# Heavy- and light-chain edits on an antibody against a Citrus S-protein homolog

## The target and its site

The target is an S-protein homolog from Citrus, a member of a plant protein family named after the poppy self-incompatibility S-protein. The chain shown may be only one domain of it.

Target sequence: MSSGQEIRYFPGLRTTFDEYIINGINSSDKPLFIHCQSRDDDLGEHYLKAGEDFHWHFWVNFFRTTLFFCHMKWEDKETRFDVFTAGKEGKKCDKTGNVYWLVQESGFYLSDDKSSWSKQYDWP

The binder is an antibody Fv, a heavy and a light variable domain. Residues are numbered sequentially along each chain, so the numbers can differ from standard antibody schemes.

Starting design: VH: QVQLQQPGAELVKPGASVKLSCKASGYTFTDYDIHWVKQRPGHGLEWIGEIFTESGDTNYNEKIQKKATLTADKSSSTAFMQLSSLTSEDSAVYYCARMADLGSLYVWGAGTTVTVSS VL: DILLTQSPAILSVSPGERVSFSCRASQSIDKSLHWYQQRTNGSPRLLIKYANLLESGIPSRFSGSGSGTDFTLSINSVESEDIANYYCQQGYSLRITFGSGTKLEIK

The two are predicted to dock like this:
Amino acid sequence: MSSGQEIRYFPGLRTTFDEYIINGINSSDKPLFIHCQSRDDDLGEHYLKAGEDFHWHFWVNFFRTTLFFCHMKWEDKETRFDVFTAGKEGKKCDKTGNVYWLVQESGFYLSDDKSSWSKQYDWP
Amino acid sequence: QVQLQQPGAELVKPGASVKLSCKASGYTFTDYDIHWVKQRPGHGLEWIGEIFTESGDTNYNEKIQKKATLTADKSSSTAFMQLSSLTSEDSAVYYCARMADLGSLYVWGAGTTVTVSS
Amino acid sequence: DILLTQSPAILSVSPGERVSFSCRASQSIDKSLHWYQQRTNGSPRLLIKYANLLESGIPSRFSGSGSGTDFTLSINSVESEDIANYYCQQGYSLRITFGSGTKLEIK
């Protein structure tokens, strides 16, 4: 089983992360639409069935905030927000290097280990 | 119009040093790291290392760290690689490249051909 | 270091044929695999990033697939301008590495 070795520039600053957007809306067979991007990379449009995720591996600049944002739609609900910044998700998830977003009908939850979830946003 | 400008050629004597430049334009220099790649004739691409342009910190391939010293000048938006104690094995094309967030090298310089000849 | 094994070393095809280039990683790198074209006397040019994302300005005849350890670059109808060396590169670890390359020749 391969696991990435933790590589750091400073104590408490990882060089890479894995980000996950998880469709946790289990009450419906309607897919979750997501479109995630950074400044230079468009990750494409994806339709996630209940329980599916979309994930990617990326690099974080030493002092430069890497930013990913996603456009999300489910049925008649729609929102956009930042899913990664070094100062928020990078700090919270630094120990594990994993950024998990769980999308539910009730809103958007963040975790670094899929065990402890923190609600960040509601659907507007 | 992101570009990385490199001089085309450098001819140097064995044992000497050379400092290769890589001038960035079309973007904020300190937003992205600069990577350096070596290609000997008839060989593939070999990663030399990277410089984090905002901090000046470096990360080297362990096998070639003794040859290369990477620096950056924020005021001129230029990255540099100094190669020291040159031998014929250092004759190669040296590229600078900018890495994107997904780990691809999406902008490359044209490369500097270094020829080490007595 | 993550070893990238490219095969074959040389592909020789007729114009208009479909070709595929193979890259195999020594450990899982998820989709952090990128493909480059290098024409004679040119610098490398990014074609495909993150296994299957077509870089802006690259012709749609190029495509990529794979995840984990096995990756493929494809050209669905080879043109004479496609004569080049093709390299894969992993961006999974801080110590990035390149494959040895595959040369495409046109009969």
């Amino acid at each position: 089983m391969s696991s990435g070795q933790e590589i750091r520039y400073f104590p408490g600053l990882r060089t890479t992360f894995d980000e996950y957007i998880i469709n946790g809306i289990n009450s419906s067979d309607k897919p979750l639409f997501i479109h995630c991007q950074s400044r230079d990379d468009d990750l494409g449009e994806h339709y996630l069935k209940a329980g599916e995720d979309f994930h990617w591996h990326f690099w974080v600049n030493f002092f430069r905030t890497t930013l990913f944002f996603c456009h999300m739609k489910w049925e008649d609900k729609e929102t956009r927000f930042d899913v990664f910044t070094a100062g928020k998700e990078g700090k919270k998830c630094d120990k594990t290097g994993n950024v998990y977003w769980l999308v539910q009908e009730s809103g958007f939850y963040l975790s670094d280990d899929k065990s402890s979830w923190s609600k960040q946003y509601d659907w507007p | 119009q992101v570009q990385l400008q490199q001089p085309g050629a450098e001819l140097v004597k064995p044992g000497a040093s050379v400092k290769l430049s890589c001038k960035a334009s079309g973007y904020t220099f300190t937003d992205y790291d600069i990577h350096w790649v070596k290609q000997r004739p008839g060989h593939g691409l070999e990663w030399i290392g990277e410089i984090f342009t905002e901090s000046g910190d470096t990360n080297y391939n362990e096998k070639i760290q003794k040859k290369a010293t990477l620096t950056a000048d924020k005021s001129s938006s230029t990255a540099f690689m100094q190669l020291s104690s040159l031998t014929s094995e250092d004759s190669a094309v040296y590229y600078c490249a900018r890495m994107a967030d997904l780990g691809s090298l999406y902008v490359w310089g044209a490369g500097t051909t270094v020829t080490v000849s007595s | 270091d993550i070893l990238l094994t490219q095969s074959p070393a040389i592909l020789s095809v007729s114009p208009g044929e479909r070709v595929s280039f193979s890259c195999r990683a020594s450990q899982s790198i998820d989709k952090s695999l990128h493909w480059y074209q290098q024409r004679t006397n040119g610098s490398p040019r990014l074609l495909i990033k993150y296994a299957n994302l077509l870089e802006s300005g690259i012709p749609s005849r190029f495509s990529g697939s794979g995840s984990g350890t096995d990756f493929t670059l494809s050209i669905n109808s080879v043109e004479s301008e496609d004569i080049a060396n093709y390299y894969c590169q992993q961006g999974y670890s801080l110590r990035i590495t390149f494959g040895s390359g595959t040369k495409l020749e046109i009969k």

Measured data have no place here: the structures and the outcomes alike are computed predictions.

The site centers on a target strand running from His55 to Trp59, rich in aromatic residues. On one side lies a charged loop, with Arg39 followed by Asp40, Asp41 and Asp42, then the greasy Leu43. On the other, Val60, Asn61 and Phe62 lead toward a short helix. In the starting model, heavy Asp31 forms a salt bridge with target Arg39, light Lys49 forms one with target Asp41, and heavy CDR-H3 lies across target Trp59.

## Heavy CDR-H3 over Trp59

Round 1 edits three neighbors in heavy CDR-H3: M99F, A100T and D101N. In terms of binding the target, the trio presumably makes the binder superior to the starting design, and it becomes the best design so far. Heavy Met99 rests on target Trp59, and Phe99 does too. Heavy Asp101 bonds to target Ser38 but sits near target Asp41, another acid. Asn101 gives up the Ser38 bond, and its side chain hydrogen-bonds to the backbone of Trp59 instead. Thr100 makes only slight contact. Removing a negative charge from beside Asp41 probably helps, though the whole pose shifts and the three edits can't be separated.

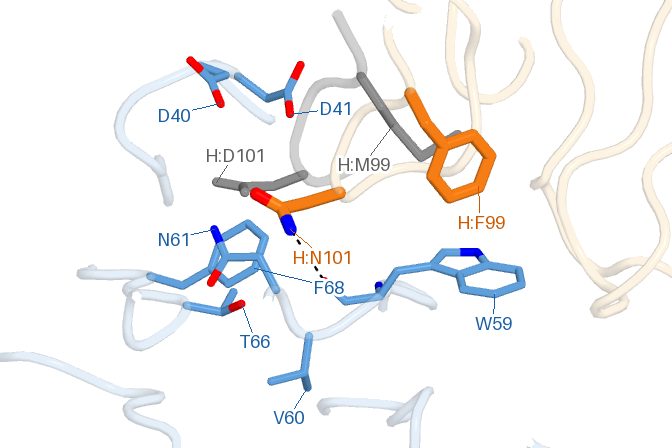
Heavy M99F and D101N near target Asp41 and Trp59, with old side chains in gray, new ones in orange and target residues in blue. In every panel, a dashed line is a polar contact in that particular model; a bond that most other predictions lack is treated as absent in the text.

## Heavy CDR-H1 and CDR-H2 beside Arg39

Round 2 changes heavy D31H and D33W in CDR-H1 and E54D in CDR-H2. It seems that this set, placed in the best design so far, is strongly unfavorable to predicted binding, so it is dropped. Heavy Asp31 holds target Arg39 in a salt bridge; His31 only grazes Asn61 and Thr65. Trp33 finds no lasting partner on the target. Asp54, one carbon shorter than glutamate, keeps Phe63 but loses Phe62. The lost salt bridge is a likely part of the cost, even though heavy Arg98 gains one with target Asp40.

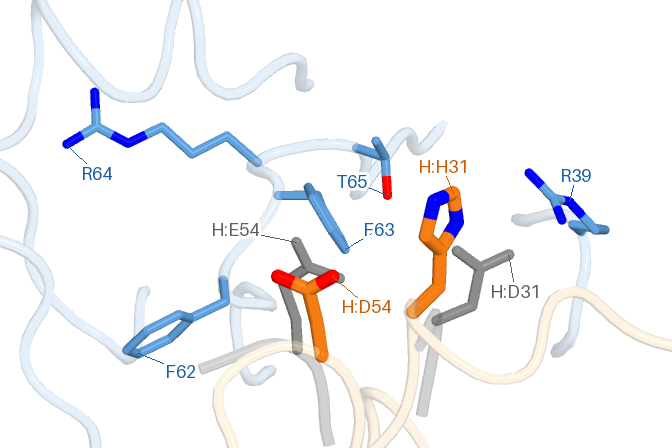
Heavy D31H and E54D near target Arg39, Phe62 and Phe63.

Round 3 repeats heavy D31H and D33W, this time with light S93K in CDR-L3. When these edits are modeled together, the complex with the target is predicted to be about as stable as before, and the best design so far stays. The Arg39 salt bridge is lost again, but His31 now lies against target Phe63 and Trp33 against Arg8. Light Lys93, like Ser93, makes only light contact. Set beside round 2, this casts some suspicion on E54D, but Lys93 differs too, so the point stays open.

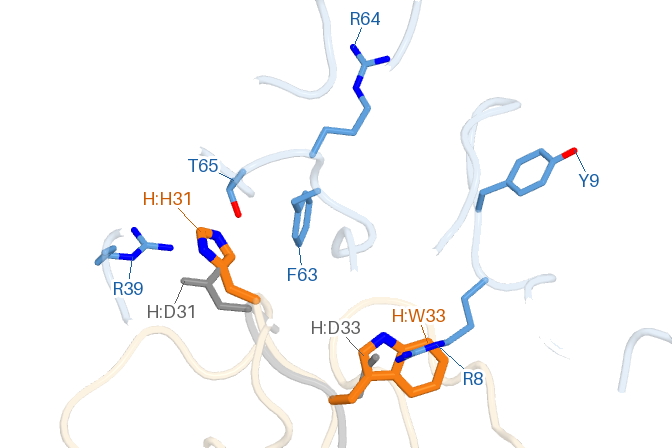
Heavy D31H and D33W near target Arg8, Arg39 and Phe63.

## The CDR-H3 tip and the light-chain side

Round 4 takes heavy L102G and G103Q at the tip of CDR-H3, with light L94M in CDR-L3. Here the combination is predicted to lower binding by a wide margin, and it isn't kept. Heavy Leu102 covers target Asp41 and Leu43, while light Leu94 rests on Trp59. With the edits in place, the model no longer settles on a trustworthy arrangement, so the new contacts can't be read. Glycine has no side chain to replace leucine's greasy surface, which may be part of the trouble.

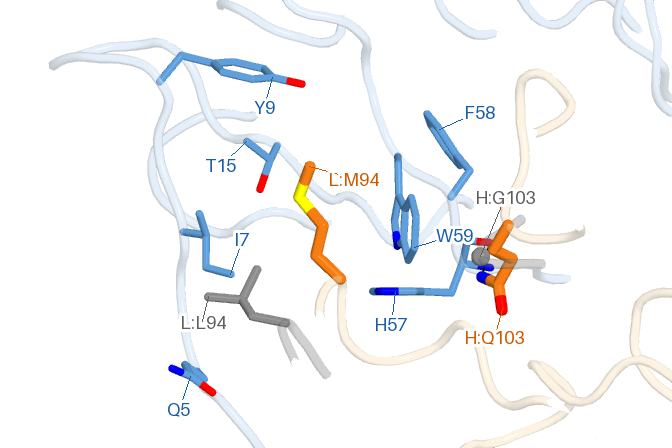
Heavy G103Q and light L94M near target Ile7 and Trp59.

Round 5 pairs heavy F52L in CDR-H2 with light Y92H in CDR-L3. What happens to predicted binding is that it stays put, and neither edit is carried forward. Heavy Phe52 touches target Tyr9; Leu52 touches Tyr9 and Phe10. Light Tyr92 both lies against target His57 and bonds to it through its own backbone. His92 keeps the packing and loses that bond. Both replacements can still offer surface to aromatic neighbors, which probably explains why so little changes.

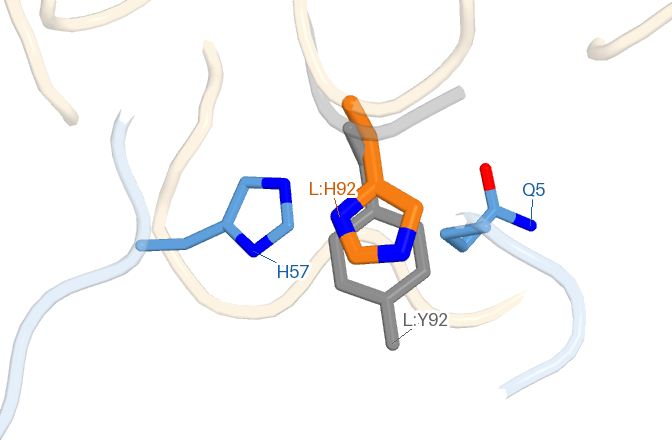
Light Y92H near target Gln5 and His57.

Round 6 combines heavy D31R, heavy G103A and light G91R. In terms of binding the target, the three together presumably make the binder inferior to the best design so far, which is kept. Heavy Arg31 now places a positive charge near target Arg39, where Asp31 had an attractive partner. Heavy Tyr32 also loses its hydrogen bond to Arg39. Light Arg91 lies on Trp59 but gives up the backbone bond that Gly91 makes there. Repulsion between the two arginines is the plainest likely cause, though the other edits may contribute.

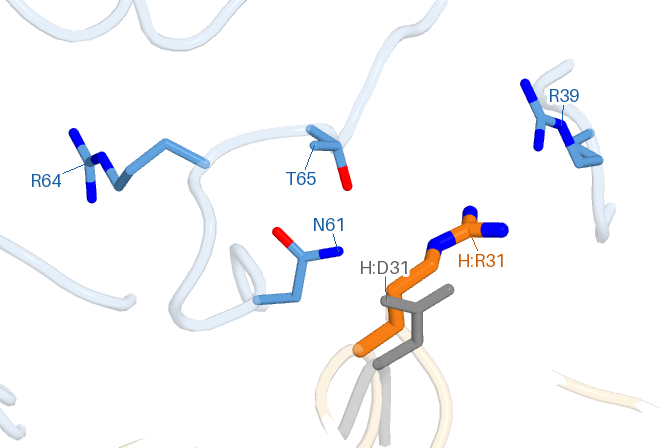
Heavy D31R near target Arg39 and Asn61.

Round 7 brings heavy L102F, light L53F and light S93N. It seems that this set is highly unfavorable to predicted binding, and it goes no further. The contacts look healthy: heavy Phe102 keeps target Asp41 and Leu43 and adds Trp56, light Phe53 stays on Leu43, and light Asn93 touches Trp59 as lightly as Ser93 did. Nothing in these contacts explains so large a drop.

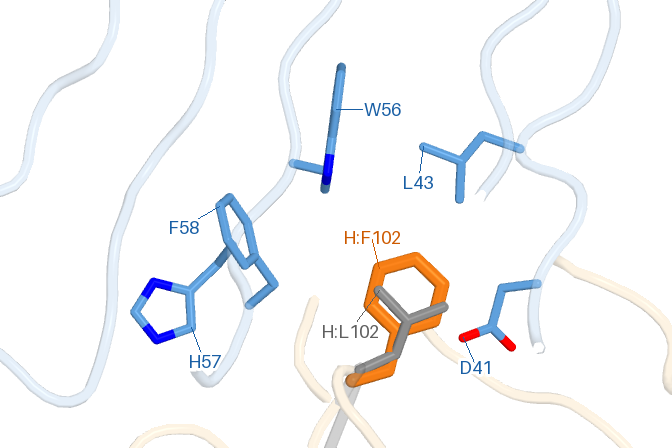
Heavy L102F near target Asp41, Leu43 and Trp56.

## The aromatic center: Trp59, Asn61 and Phe62

Round 8 tries heavy F52I, heavy F99L and light R95P. When they are modeled together, the complex is predicted to be stabilized, and all three edits enter the best design so far. Heavy Ile52 leaves target Tyr9 for Phe62, while Leu99 stays on Trp59 as Phe99 did. Light residue 95 has no steady contact with the target as either arginine or proline. Heavy Glu54 loses its packing on Phe62. These contacts don't show where the gain comes from, or which edit brings it.

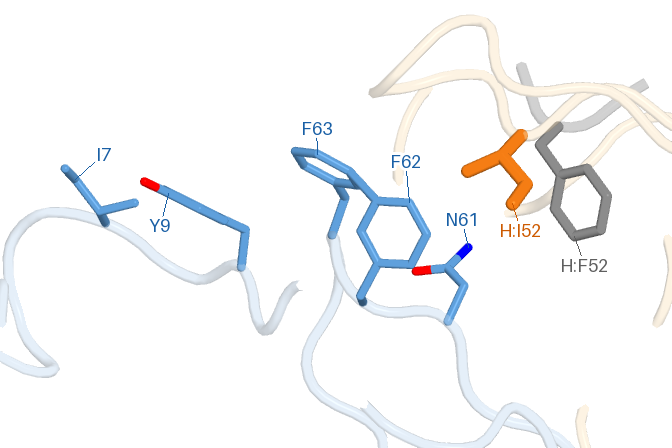
Heavy F52I near target Tyr9 and Phe62.

Round 9 tests heavy Y32A with light L94E. Here the pair is predicted to lower binding, and the best design so far is unchanged. Heavy Tyr32 hydrogen-bonds to target Arg39 and Asp40 and lies against both; Ala32 merely brushes Asn61. Light Glu94 still rests on Trp59, and light Asp30 gains a hydrogen bond to His55. Alanine has neither the ring nor the hydroxyl of tyrosine, so the lost contacts at position 32 are a likely cause, with L94E not ruled out.

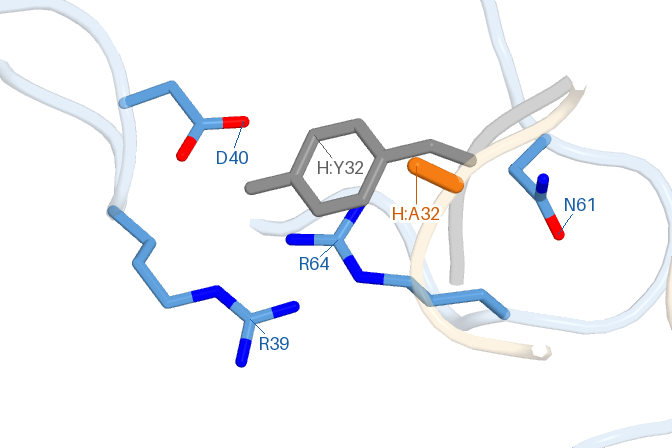
Heavy Y32A near target Arg39 and Asp40.

Round 10 sets heavy D33W beside heavy L99F, which restores the phenylalanine of round 1. What happens to predicted binding is that it goes up, and both edits are carried forward. Asp33 only grazes target Asn61. Trp33 spreads over Thr15, Trp59 and Asn61, and its side chain hydrogen-bonds to the backbone of Asn61. Phe99 stays on Trp59 and gains a bond from its own backbone to Asn61. In exchange, heavy Ile52 and Glu54 lose their packing on Phe62 and Phe63. A large aromatic side chain probably suits this surface better than a small charged one, but the two edits arrive together.

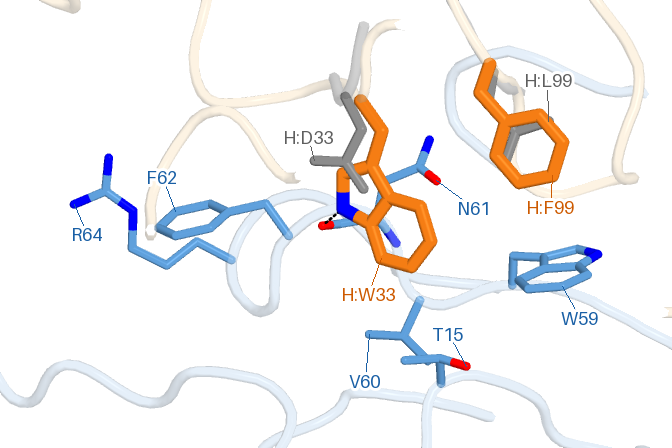
Heavy D33W and L99F near target Thr15, Trp59 and Asn61.

## Light CDR-L3 and the heavy glycine near Trp59

Round 11 edits three positions in light CDR-L3: G91L, S93F and L94V. In terms of binding the target, they presumably leave the binder far inferior to the best design so far, which stands. Light Leu91 keeps the backbone bond to target Trp59 and adds packing, Phe93 reaches Gly4 and Gln5, and Val94 stays on Trp59. Yet the pose shifts, and light Tyr92 and heavy Phe99 lose their backbone bonds to His57 and Asn61. The added bulk in this loop probably forces the shift.

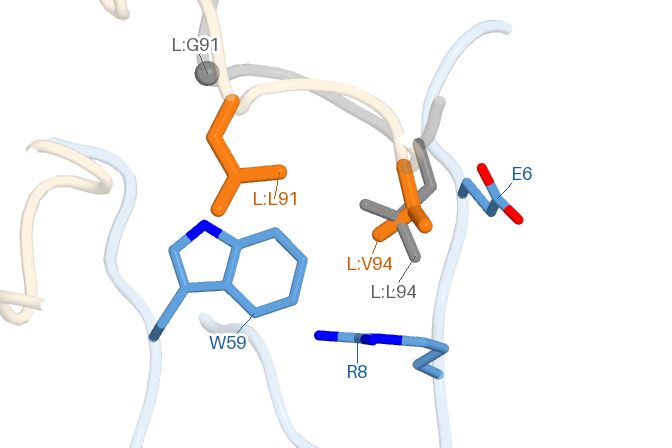
Light G91L and L94V near target Arg8 and Trp59.

Round 12 combines heavy L102Q and G103W with light L94F. It seems that this trio is severely unfavorable to predicted binding, and it is set aside. As in round 4, the model reaches no dependable arrangement, so the fate of the contacts with target Asp41, Leu43 and Trp59 is unknown. Replacing greasy Leu102 with polar glutamine, and tiny Gly103 with bulky tryptophan, are both plausible causes.

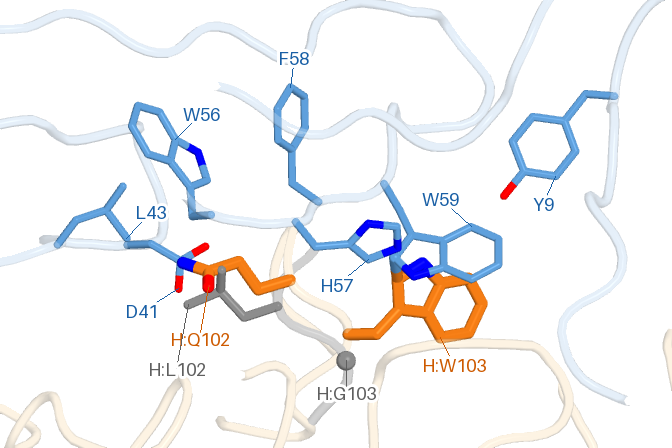
Heavy L102Q and G103W near target Asp41, Leu43 and Trp59.

Round 13 pairs heavy G103L with light L94I. When the two are modeled, the complex is predicted to be strongly destabilized, and neither is kept. Both new side chains lie on target Trp59, and light Ile94 adds Ile7. The pose shifts, however: heavy Phe99 loses both Trp59 and its bond to Asn61, and heavy Trp33 loses Thr15. Leucine's extra size at position 103 may push the loop out of place.

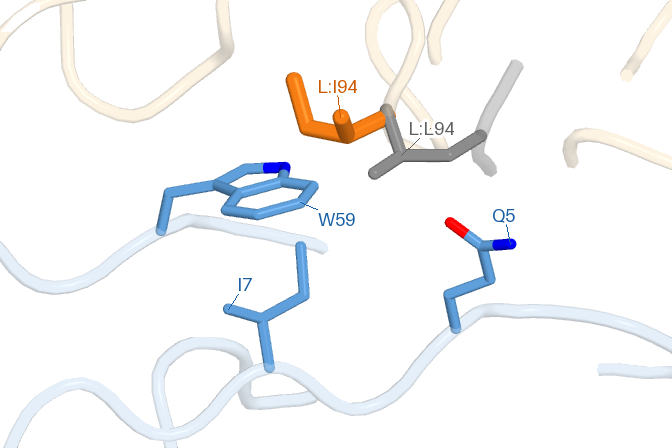
Light L94I near target Ile7 and Trp59.

## The charged loop: Arg39 to Leu43

Round 14 edits heavy D31S, heavy N101W and light L53D. Here the set is predicted to lower binding sharply, and the best design so far remains. Heavy Ser31 swaps the salt bridge with target Arg39 for a backbone bond to Asn61. Heavy Trp101 packs broadly over Trp59, Val60 and Asn61, but Asn101's side-chain bond to the Trp59 backbone is gone. Light Asp53 leaves Leu43 and grazes Asp42. Putting an acid beside this acidic loop is a likely fault, among several.

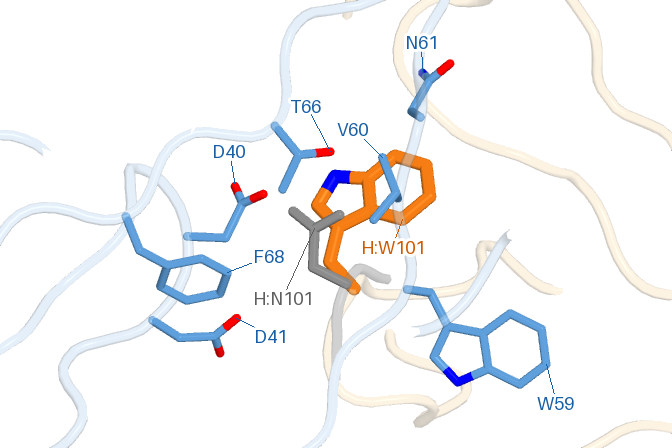
Heavy N101W near target Trp59, Val60 and Asn61.

Round 15 makes heavy E54R, light K49F and light S93R. What happens to predicted binding is that it goes down steeply, so nothing is carried forward. Light Lys49 forms a salt bridge with target Asp41 and hydrogen-bonds to the backbone of Asp40; Phe49 merely packs on Asp41. Heavy Arg54 gains Phe63, and light Arg93 makes slight contacts. Exchanging a positive charge for a neutral ring beside an acid is the most likely loss, though not an isolated one.

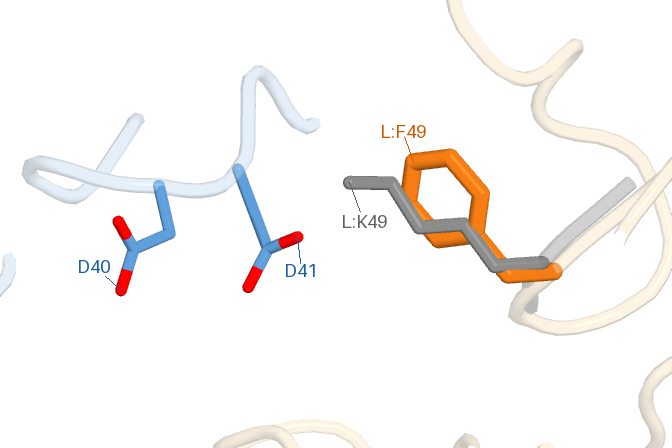
Light K49F near target Asp40 and Asp41.

Round 16 changes heavy Y32W and heavy L102I. In terms of binding the target, this pair presumably makes the binder far inferior to the best design so far, which holds. Heavy Trp32 lies on target Arg39 and Asp40 but lacks Tyr32's hydrogen bond to Asp40. Heavy Ile102 stays on Asp41 and loses Leu43. The missing bond and the smaller greasy contact probably both count.

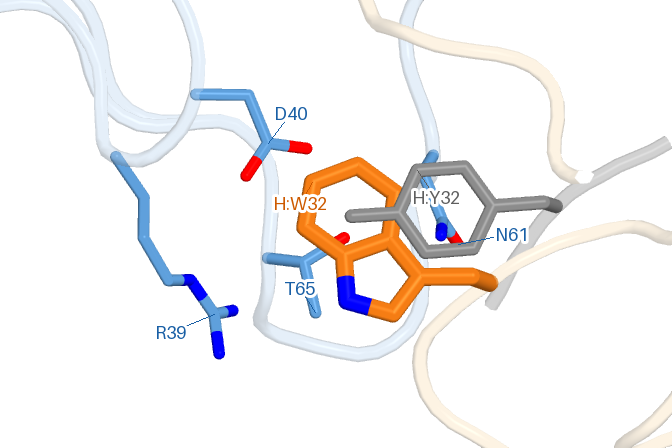
Heavy Y32W near target Arg39 and Asp40.

The overall best is therefore the design from round 10, predicted to bind far better than the starting one. It carries heavy D33W, F52I, M99F, A100T and D101N, and light R95P.

Final design: VH: QVQLQQPGAELVKPGASVKLSCKASGYTFTDYWIHWVKQRPGHGLEWIGEIITESGDTNYNEKIQKKATLTADKSSSTAFMQLSSLTSEDSAVYYCARFTNLGSLYVWGAGTTVTVSS VL: DILLTQSPAILSVSPGERVSFSCRASQSIDKSLHWYQQRTNGSPRLLIKYANLLESGIPSRFSGSGSGTDFTLSINSVESEDIANYYCQQGYSLPITFGSGTKLEIK

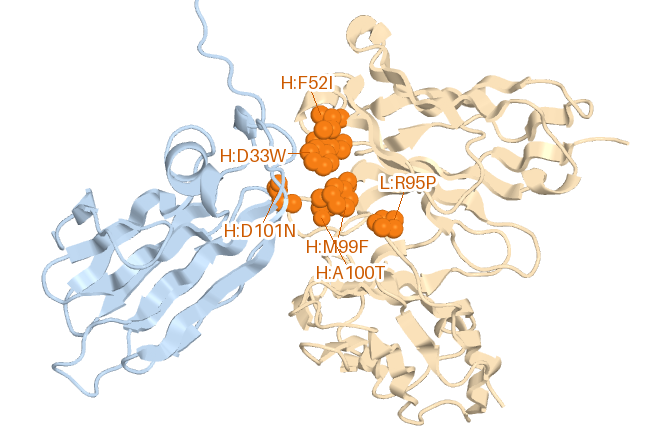
The whole final complex, with the target in pale blue, the binder in pale orange and the side chains that differ from the start as orange spheres.

## What this target wants from a binder

The predictions favor matching the charged loop. Heavy Asp31 faces target Arg39 and light Lys49 faces Asp41; no replacement at either position improves the outcome, though D31H is neutral in one combination. Heavy Tyr32 appears to need both its ring and its hydroxyl, and light Leu53 does best left as a greasy contact for Leu43.

Around target Trp59 and Asn61, the predictions favor aromatic or greasy side chains at heavy 99 and a tryptophan at heavy 33. That tryptophan helps only in round 10's setting, so its value depends on its surroundings. Heavy Asn101 suits its place near the Trp59 backbone and Asp41. Heavy 52 accepts several greasy side chains.

The tightest positions are heavy Leu102 and Gly103: every set that changes either one is predicted to be worse, usually by far. Light Gly91 and Leu94 show the same pattern, and both tested changes to heavy Glu54 sit in sets that fail badly, for reasons the contacts don't reveal. These edits always came in company, so the blame is shared.

What to avoid, then, is a positive charge beside Arg39, an acid beside Asp41 and Asp42, and added bulk where CDR-H3 and CDR-L3 meet Trp59. More contact isn't enough by itself: several edits gain packing and are still predicted to weaken the complex.